Exploring a nanobody interface with a Microcystis DUF5615 protein

The target is a DUF5615 domain-containing protein from Microcystis, possibly a single domain of it: MTQTEEPDTEIFQVAKAQRAILMTKDSDFVDLVERLGSPPQIIWLTCGNTSNARLREILSETLPRALELLAAGETLVEISGD

The starting nanobody is: QVQLVESGGGLVQAGGSLRLSCAASGFTIRTHRNYWYRQAPGKEREWVAAIGSFRGTTEYADSVKGRFTISRDNAKNTVYLQMNSLKPEDTAVYYCYVPRIIDYWGQGTQVTVSA

Folding the sequences together gives this model.
């Protein structure tokens, strides 16, 4: 087994060192933050297959509240686009 | 759609116990901070207990510490409130609460503690 399947772990560790917020559709980061803890904080996009225009629309509507929740100490905020 | 449904309320004598459940659907409850609130007649809704996302810690209002325990069962997507040594002043409607992009509240379950 090579380490090429673990780029998410490398991204996670860099984000952890920088105390960043990771925005991702990839549930591997949800599993990583569960195991390794925050930081980083996660914005988890579960809105499925969407156009870039639709995604921008969803984020414009939801990101301000998502950032409020993260600032209040949430480890993860899910944006589903519903 | 996202729903929170409380159950397990009822009438119990002082000193007794009840276990409340909050079943979640439409999202995975382990990734979110979860709260129990309660509202007695004529009073404002007040915080009772919280459990953090994932492996987060539990917190309690001073009035319930040592008597109430919040827990989560990820397999059942459900949060619990075990209430022991109940007192008449615990009488209230109990609500499950999850802050997300949209704040979600259950419809509540009545707990009545008789002297």

The site combines target helices carrying V30 to L36 and T62 to L69, a loop around E74, and strands carrying W44 and L76 to I79. It mixes hydrophobic patches with charged side chains. Numbering is sequential along each chain and follows no antibody scheme. All structures and binding outcomes here are predictions, untested by experiment. Each variant is made from, and compared with, the best design so far, called the template.

The binder's G52, in CDR2, has no steady target contact, while its P99, in CDR3, grazes target R65, L69 and E74. What do the replacements G52A and P99A do together?

Result: Predicted affinity is higher, and this becomes the template. A52 makes no steady contact either, and A99 only grazes target R65 and L69. Contacts do not explain the gain, though both replacements could alter loop flexibility.

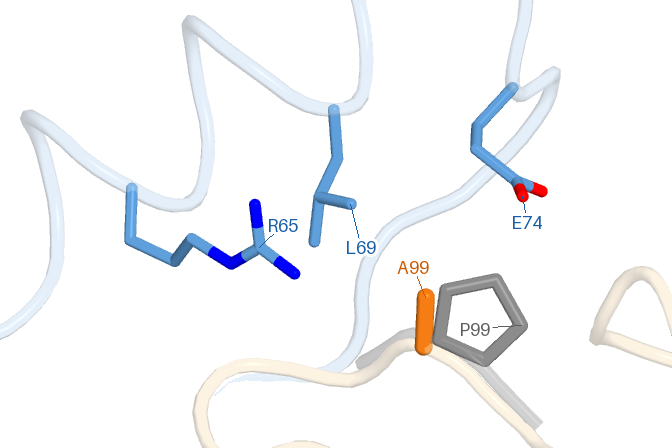
P99A beside target R65, L69 and E74, with the old side chain gray, the new one orange and target residues blue. Throughout, dashed lines are the polar contacts of just the one model drawn; the description keeps to bonds found in a majority of the models.

Binder R33, in CDR1, brushes target G73 and E74. Binder R100, in CDR3, hydrogen-bonds to target R65 through the backbone and forms a salt bridge with E78. How do R33D and R100F fare?

Result: The variant ranks far lower, with no reliable binding pose. Two positive charges disappear near target glutamates, and the new aspartate may repel E74.

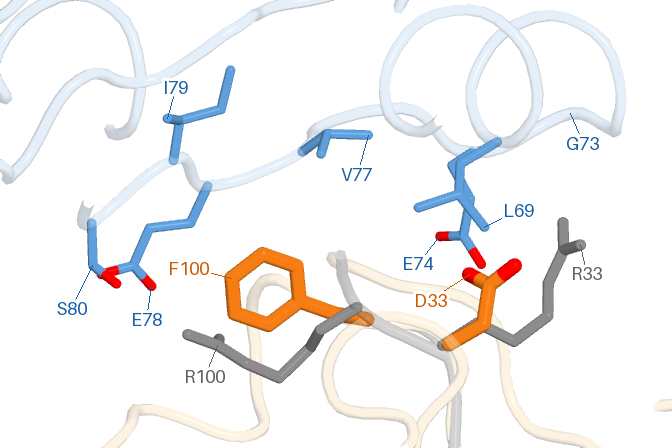
R100F and R33D, overlaid on the template pose, near target G73, E74 and E78.

In CDR1, binder F27 lightly touches target E78, while R30 forms salt bridges with target D31 and E34 and rests against E34. What follows from F27W with R30L?

Result: Predicted affinity falls sharply, and the binder cannot be placed confidently. Leucine cannot pair with the acidic helix, a plausible cause, although the bulkier tryptophan may contribute.

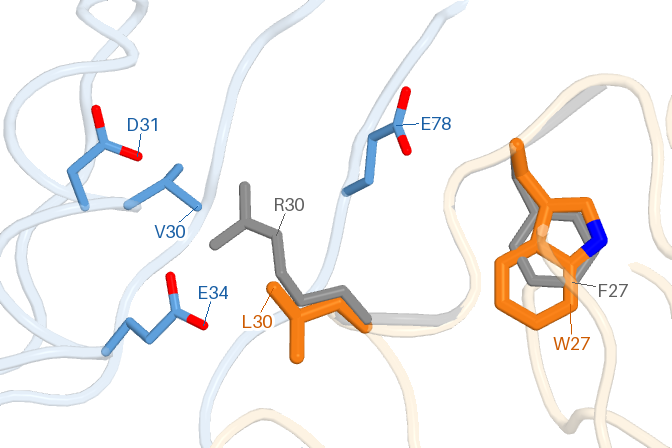
R30L and F27W, overlaid on the template pose, near target D31, E34 and E78.

Binder S53, in CDR2, just reaches target T75, and Y97, at the base of CDR3, just reaches target R65. Do S53A and Y97R matter?

Result: The predicted effect is negative. Neither new residue holds a steady contact, and binder I101 loses its packing against target I79. The old residues may help position the loops.

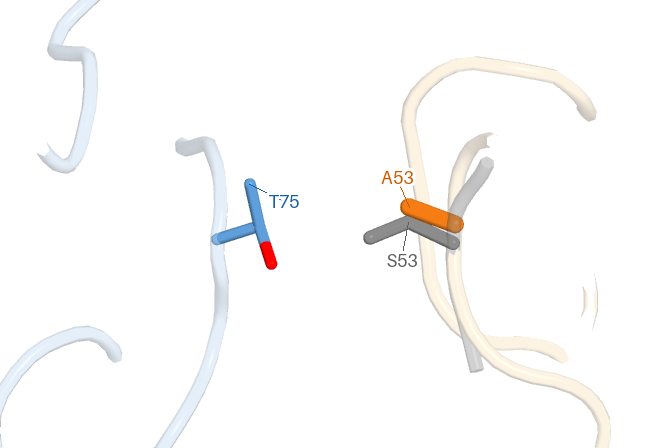
S53A beside target T75.

Binder A99 skims target R65 and L69, next to R100 with its backbone bond to R65 and salt bridge to E78. What happens with A99P and R100L?

Result: The pair is expected to hurt badly, leaving no dependable pose. The starting design accommodates proline at 99, so suspicion leans toward the hydrophobic leucine near target E78, or the combination.

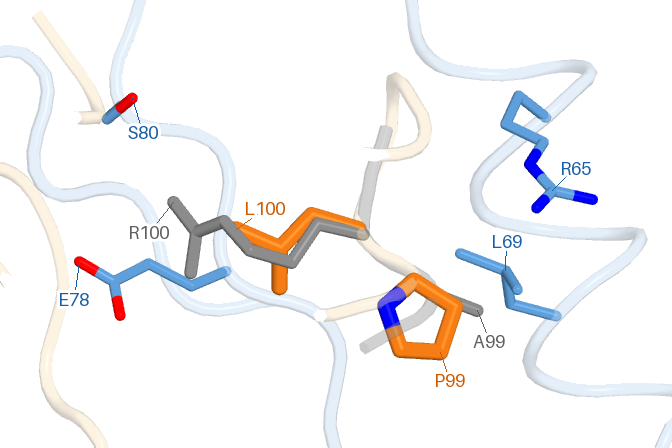
R100L and A99P near target R65, L69 and E78.

In CDR2, binder F54 packs against target V30, V33, E34, T75 and L76, and R55 grazes target R35. Binder D103, in CDR3, forms a salt bridge with target R65. How does the combination F54I, R55L and D103L rank?

Result: It ranks far lower, and its placement is uncertain. Losing the salt bridge or fitting a differently shaped residue at 54 could be responsible, but the effects cannot be separated.

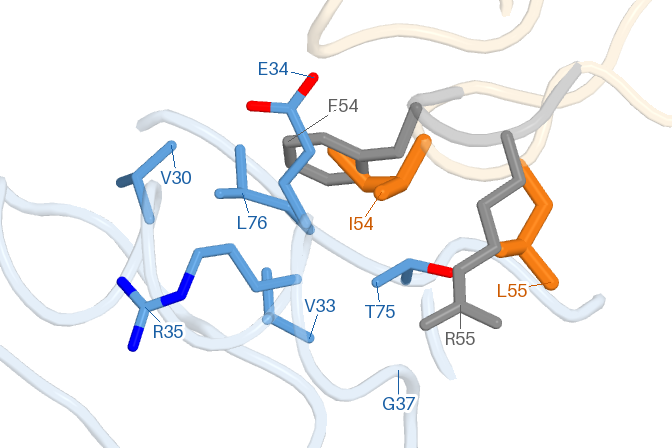
F54I and R55L, overlaid on the template pose, near target V30, E34, R35 and L76.

Binder F54 fills that patch between helix and strand, while I101, in CDR3, lies against target T62, R65, A66 and I79. What about F54W with I101T?

Result: Predicted affinity is much lower, and no convincing pose emerges. Tryptophan may crowd its patch, while the smaller, polar threonine may cover the other poorly.

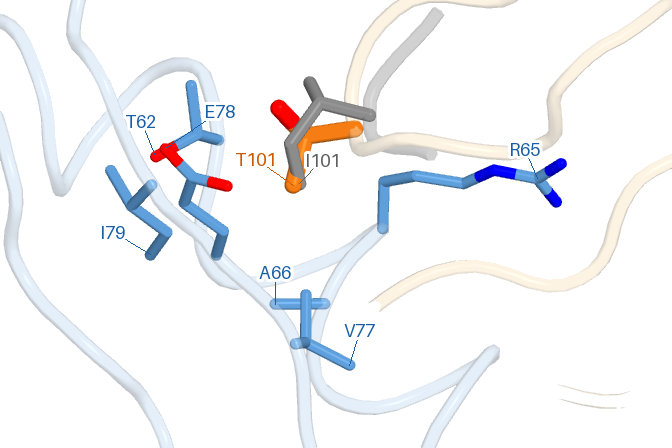
I101T among target T62, R65, A66 and I79.

Binder F54 and R100 hold the contacts already described, and I102, in CDR3, has no steady target partner. Where do F54L, R100T and I102R lead?

Result: Predicted affinity is about unchanged, and the template stays. L54 packs against target V30, E34 and L76. T100 keeps the backbone bond but not the salt bridge, and R102 packs on target D82 and hydrogen-bonds to its backbone. Binder T31 gains a hydrogen bond to target E78, and R33 gains packing and a salt bridge with E74, while R30 loses its packing on E34. Gains and losses may cancel.

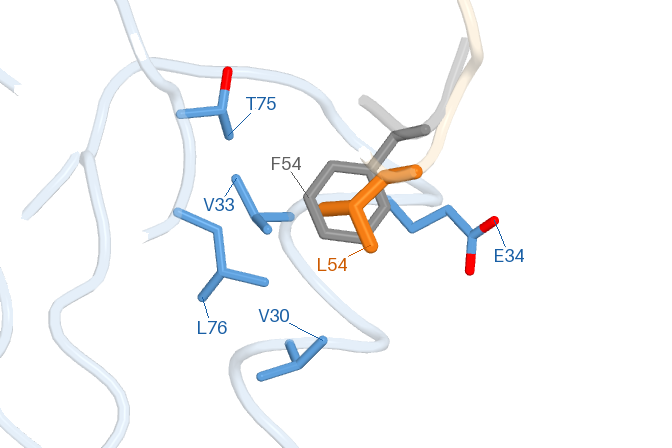
F54L beside target V30, V33, E34, T75 and L76.

Binder I29, in CDR1, makes no steady target contact, whereas F54 spans the patch from target V30 to L76. What is the effect of I29V with F54L?

Result: Predicted affinity rises, making this the template. V29 has no steady contact, and L54 packs only on target E34 and L76. Binder T31 now packs on target W44, R33 packs on E74, and R55 hydrogen-bonds to the backbone of E34. Binder R30 and I101 lose packing on target E34 and I79, respectively. The smaller residues may let the loops settle differently, though neither can take sole credit.

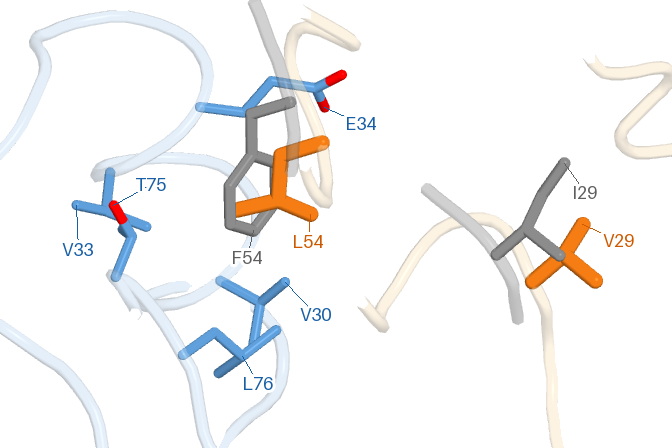
F54L and I29V, shown with target V30, V33, E34, T75 and L76.

Binder R33 now packs on target E74 and forms a salt bridge with it, and nearby binder Y35 brushes the same glutamate. How do R33F and Y35F compare?

Result: The predicted effect is strongly negative, with no trustworthy pose. Both replacements strip polar groups from around E74, probably leaving its charge poorly satisfied.

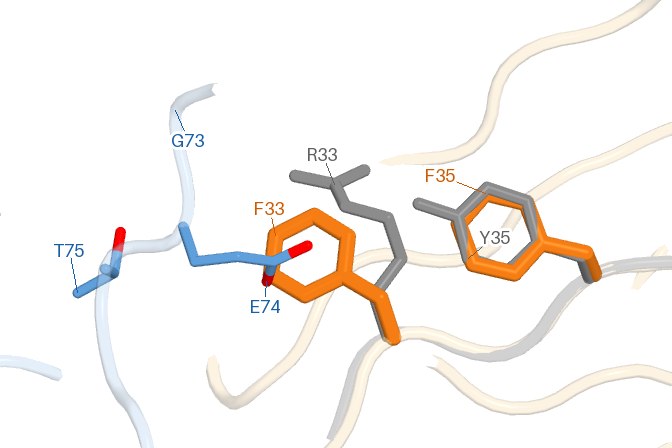
R33F and Y35F, overlaid on the template pose, near target G73, E74 and T75.

Binder T31, in CDR1, packs on target W44 and L76, R33 pairs with E74, and I101 rests on T62, R65 and A66. What comes of T31S, R33L and I101S?

Result: The variant ranks far lower and lacks a well-defined pose. The serines offer less nonpolar surface and leucine has no charge, so several anchors may weaken at once.

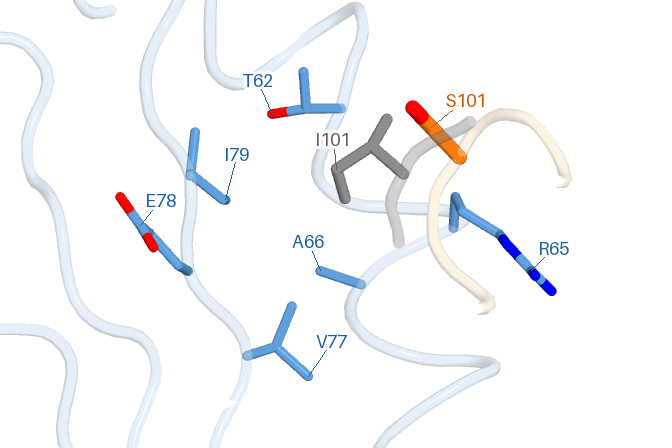
I101S, overlaid on the template pose, near target T62, R65, A66 and I79.

In this template, binder R100 has only its backbone bond to target R65, and I102 has no steady contact. Do R100S and I102R shift the prediction?

Result: The ranking is essentially level, so neither is kept. S100 preserves the bond, and R102 merely grazes target D82. Binder T31 gains a hydrogen bond to target E78, while I101 trades packing on R65 for I79. A backbone bond apparently does not need arginine's side chain.

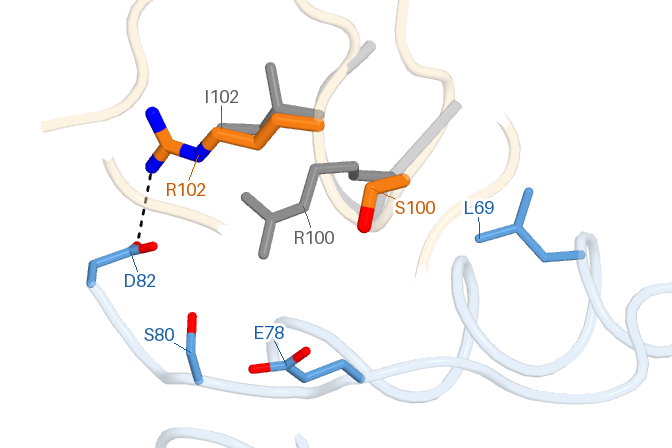
R100S and I102R near target L69, E78, S80 and D82.

Binder L54 packs on target E34 and L76, R100 bonds to R65, and I101 lies against T62, R65 and A66. What do L54R, R100S and I101L bring?

Result: Predicted affinity drops steeply, and the pose is unresolved. Serine at 100 is tolerated in the previous variant, which points toward the charge at 54 or the altered branching at 101.

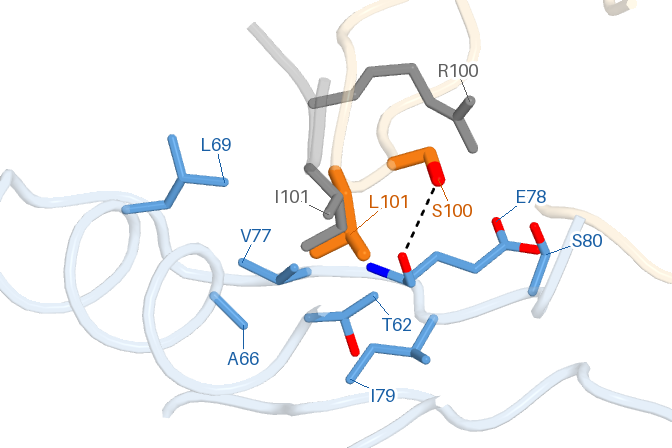
I101L and R100S near target T62, A66, E78 and I79.

Binder T31 sits against target W44 and L76, and R100 makes its backbone bond to R65. How does T31I with R100T perform?

Result: It ranks lower. I31 packs on target W44, L76 and E78, and T100 retains the bond. Binder H32 switches from packing on E78 to hydrogen bonding, and I101 regains target I79. The added contacts do not explain the decline, but isoleucine may be a poor neighbor for charged E78.

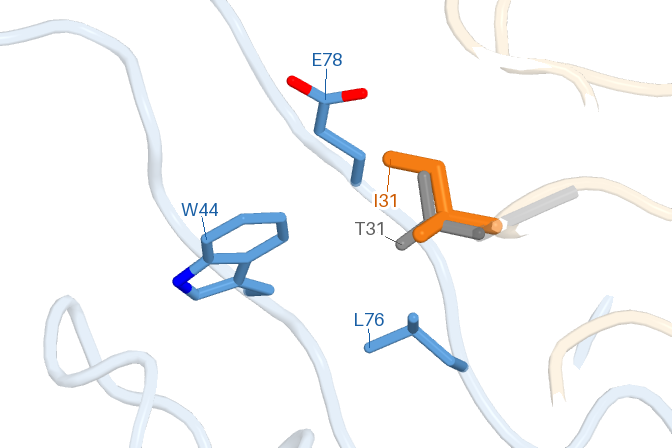
T31I beside target W44, L76 and E78.

Binder R55 hydrogen-bonds to the backbone of target E34 and R35, I101 packs on the helix around R65, and D103 pairs with R65 itself. What is predicted for R55I, I101V and D103Y?

Result: The set is expected to hurt greatly, and no pose is credible. It removes a hydrogen-bonding side chain, trims a hydrophobic anchor and deletes a charge, any of which could matter.

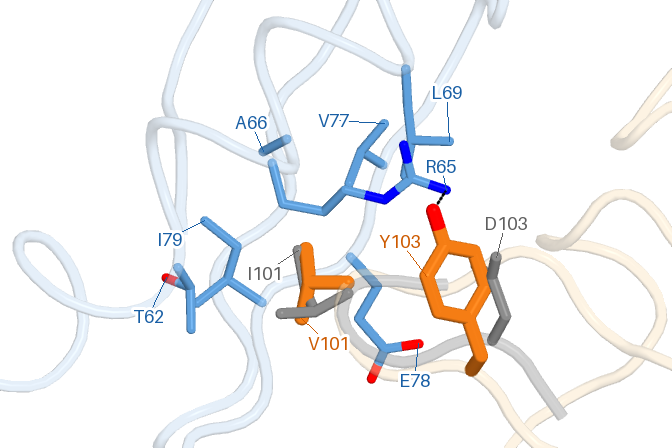
I101V and D103Y near target T62, R65, A66 and I79.

Binder T28, in CDR1, has no steady contact, A99 skims target R65 and L69, and R100 bonds to R65 through the backbone. What do T28S, A99R and R100S do?

Result: Predicted affinity is higher, and the replacements are kept. S28 makes no steady contact, and S100 preserves the bond. R99 packs on target L69 and forms a salt bridge with E74, while binder I101 adds packing on V77. Arginine's long chain and charged tip seem to suit this mixed surface, though its contribution is not isolated.

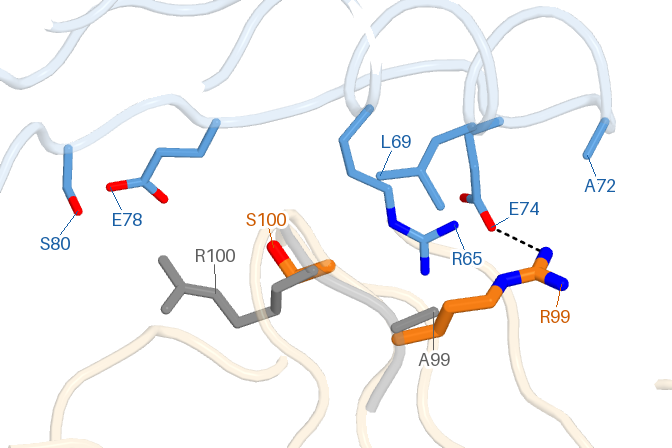
R100S and A99R near target R65, L69, E74 and E78.

This variant is the best overall, ranking far higher than the start, with a confidently predicted interface. It carries T28S, I29V, G52A, F54L, P99R and R100S: QVQLVESGGGLVQAGGSLRLSCAASGFSVRTHRNYWYRQAPGKEREWVAAIASLRGTTEYADSVKGRFTISRDNAKNTVYLQMNSLKPEDTAVYYCYVRSIIDYWGQGTQVTVSA

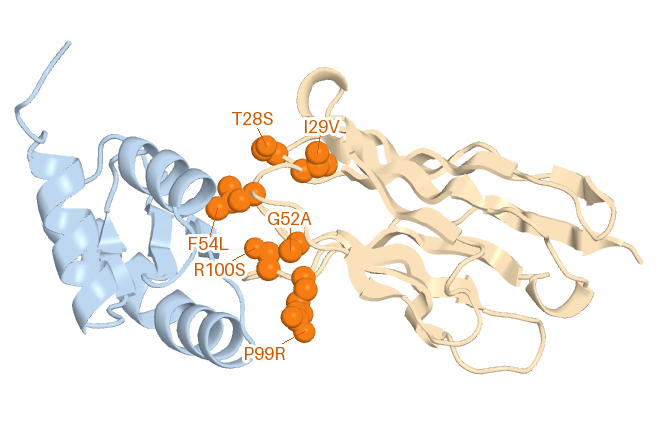
The final complex, with the target pale blue, the binder pale orange and side chains that differ from the start as orange spheres.

The predictions favor a binder that matches the target's charges around a few close-fitting hydrophobic contacts. Binder R30 pairs with target D31 and E34, R33 and R99 with E74, and D103 with R65, while R55 bonds to the backbone of E34 and R35. Isoleucine suits binder position 101, against target T62, R65, A66, V77 and I79. Leucine or phenylalanine suits 54, by target E34 and L76. Binder T31 covers target W44 and L76, and H32 rests on E78. Position 100 contributes a backbone bond and accepts small polar serine or threonine as well as arginine.

The predictions disfavor removing the charges at binder 30, 33, 55 or 103, placing leucine or phenylalanine at 100, putting isoleucine, tryptophan or arginine at 54, and replacing I101 even with a close relative. Each warning comes from combined replacements, so the blame on any single position remains an inference.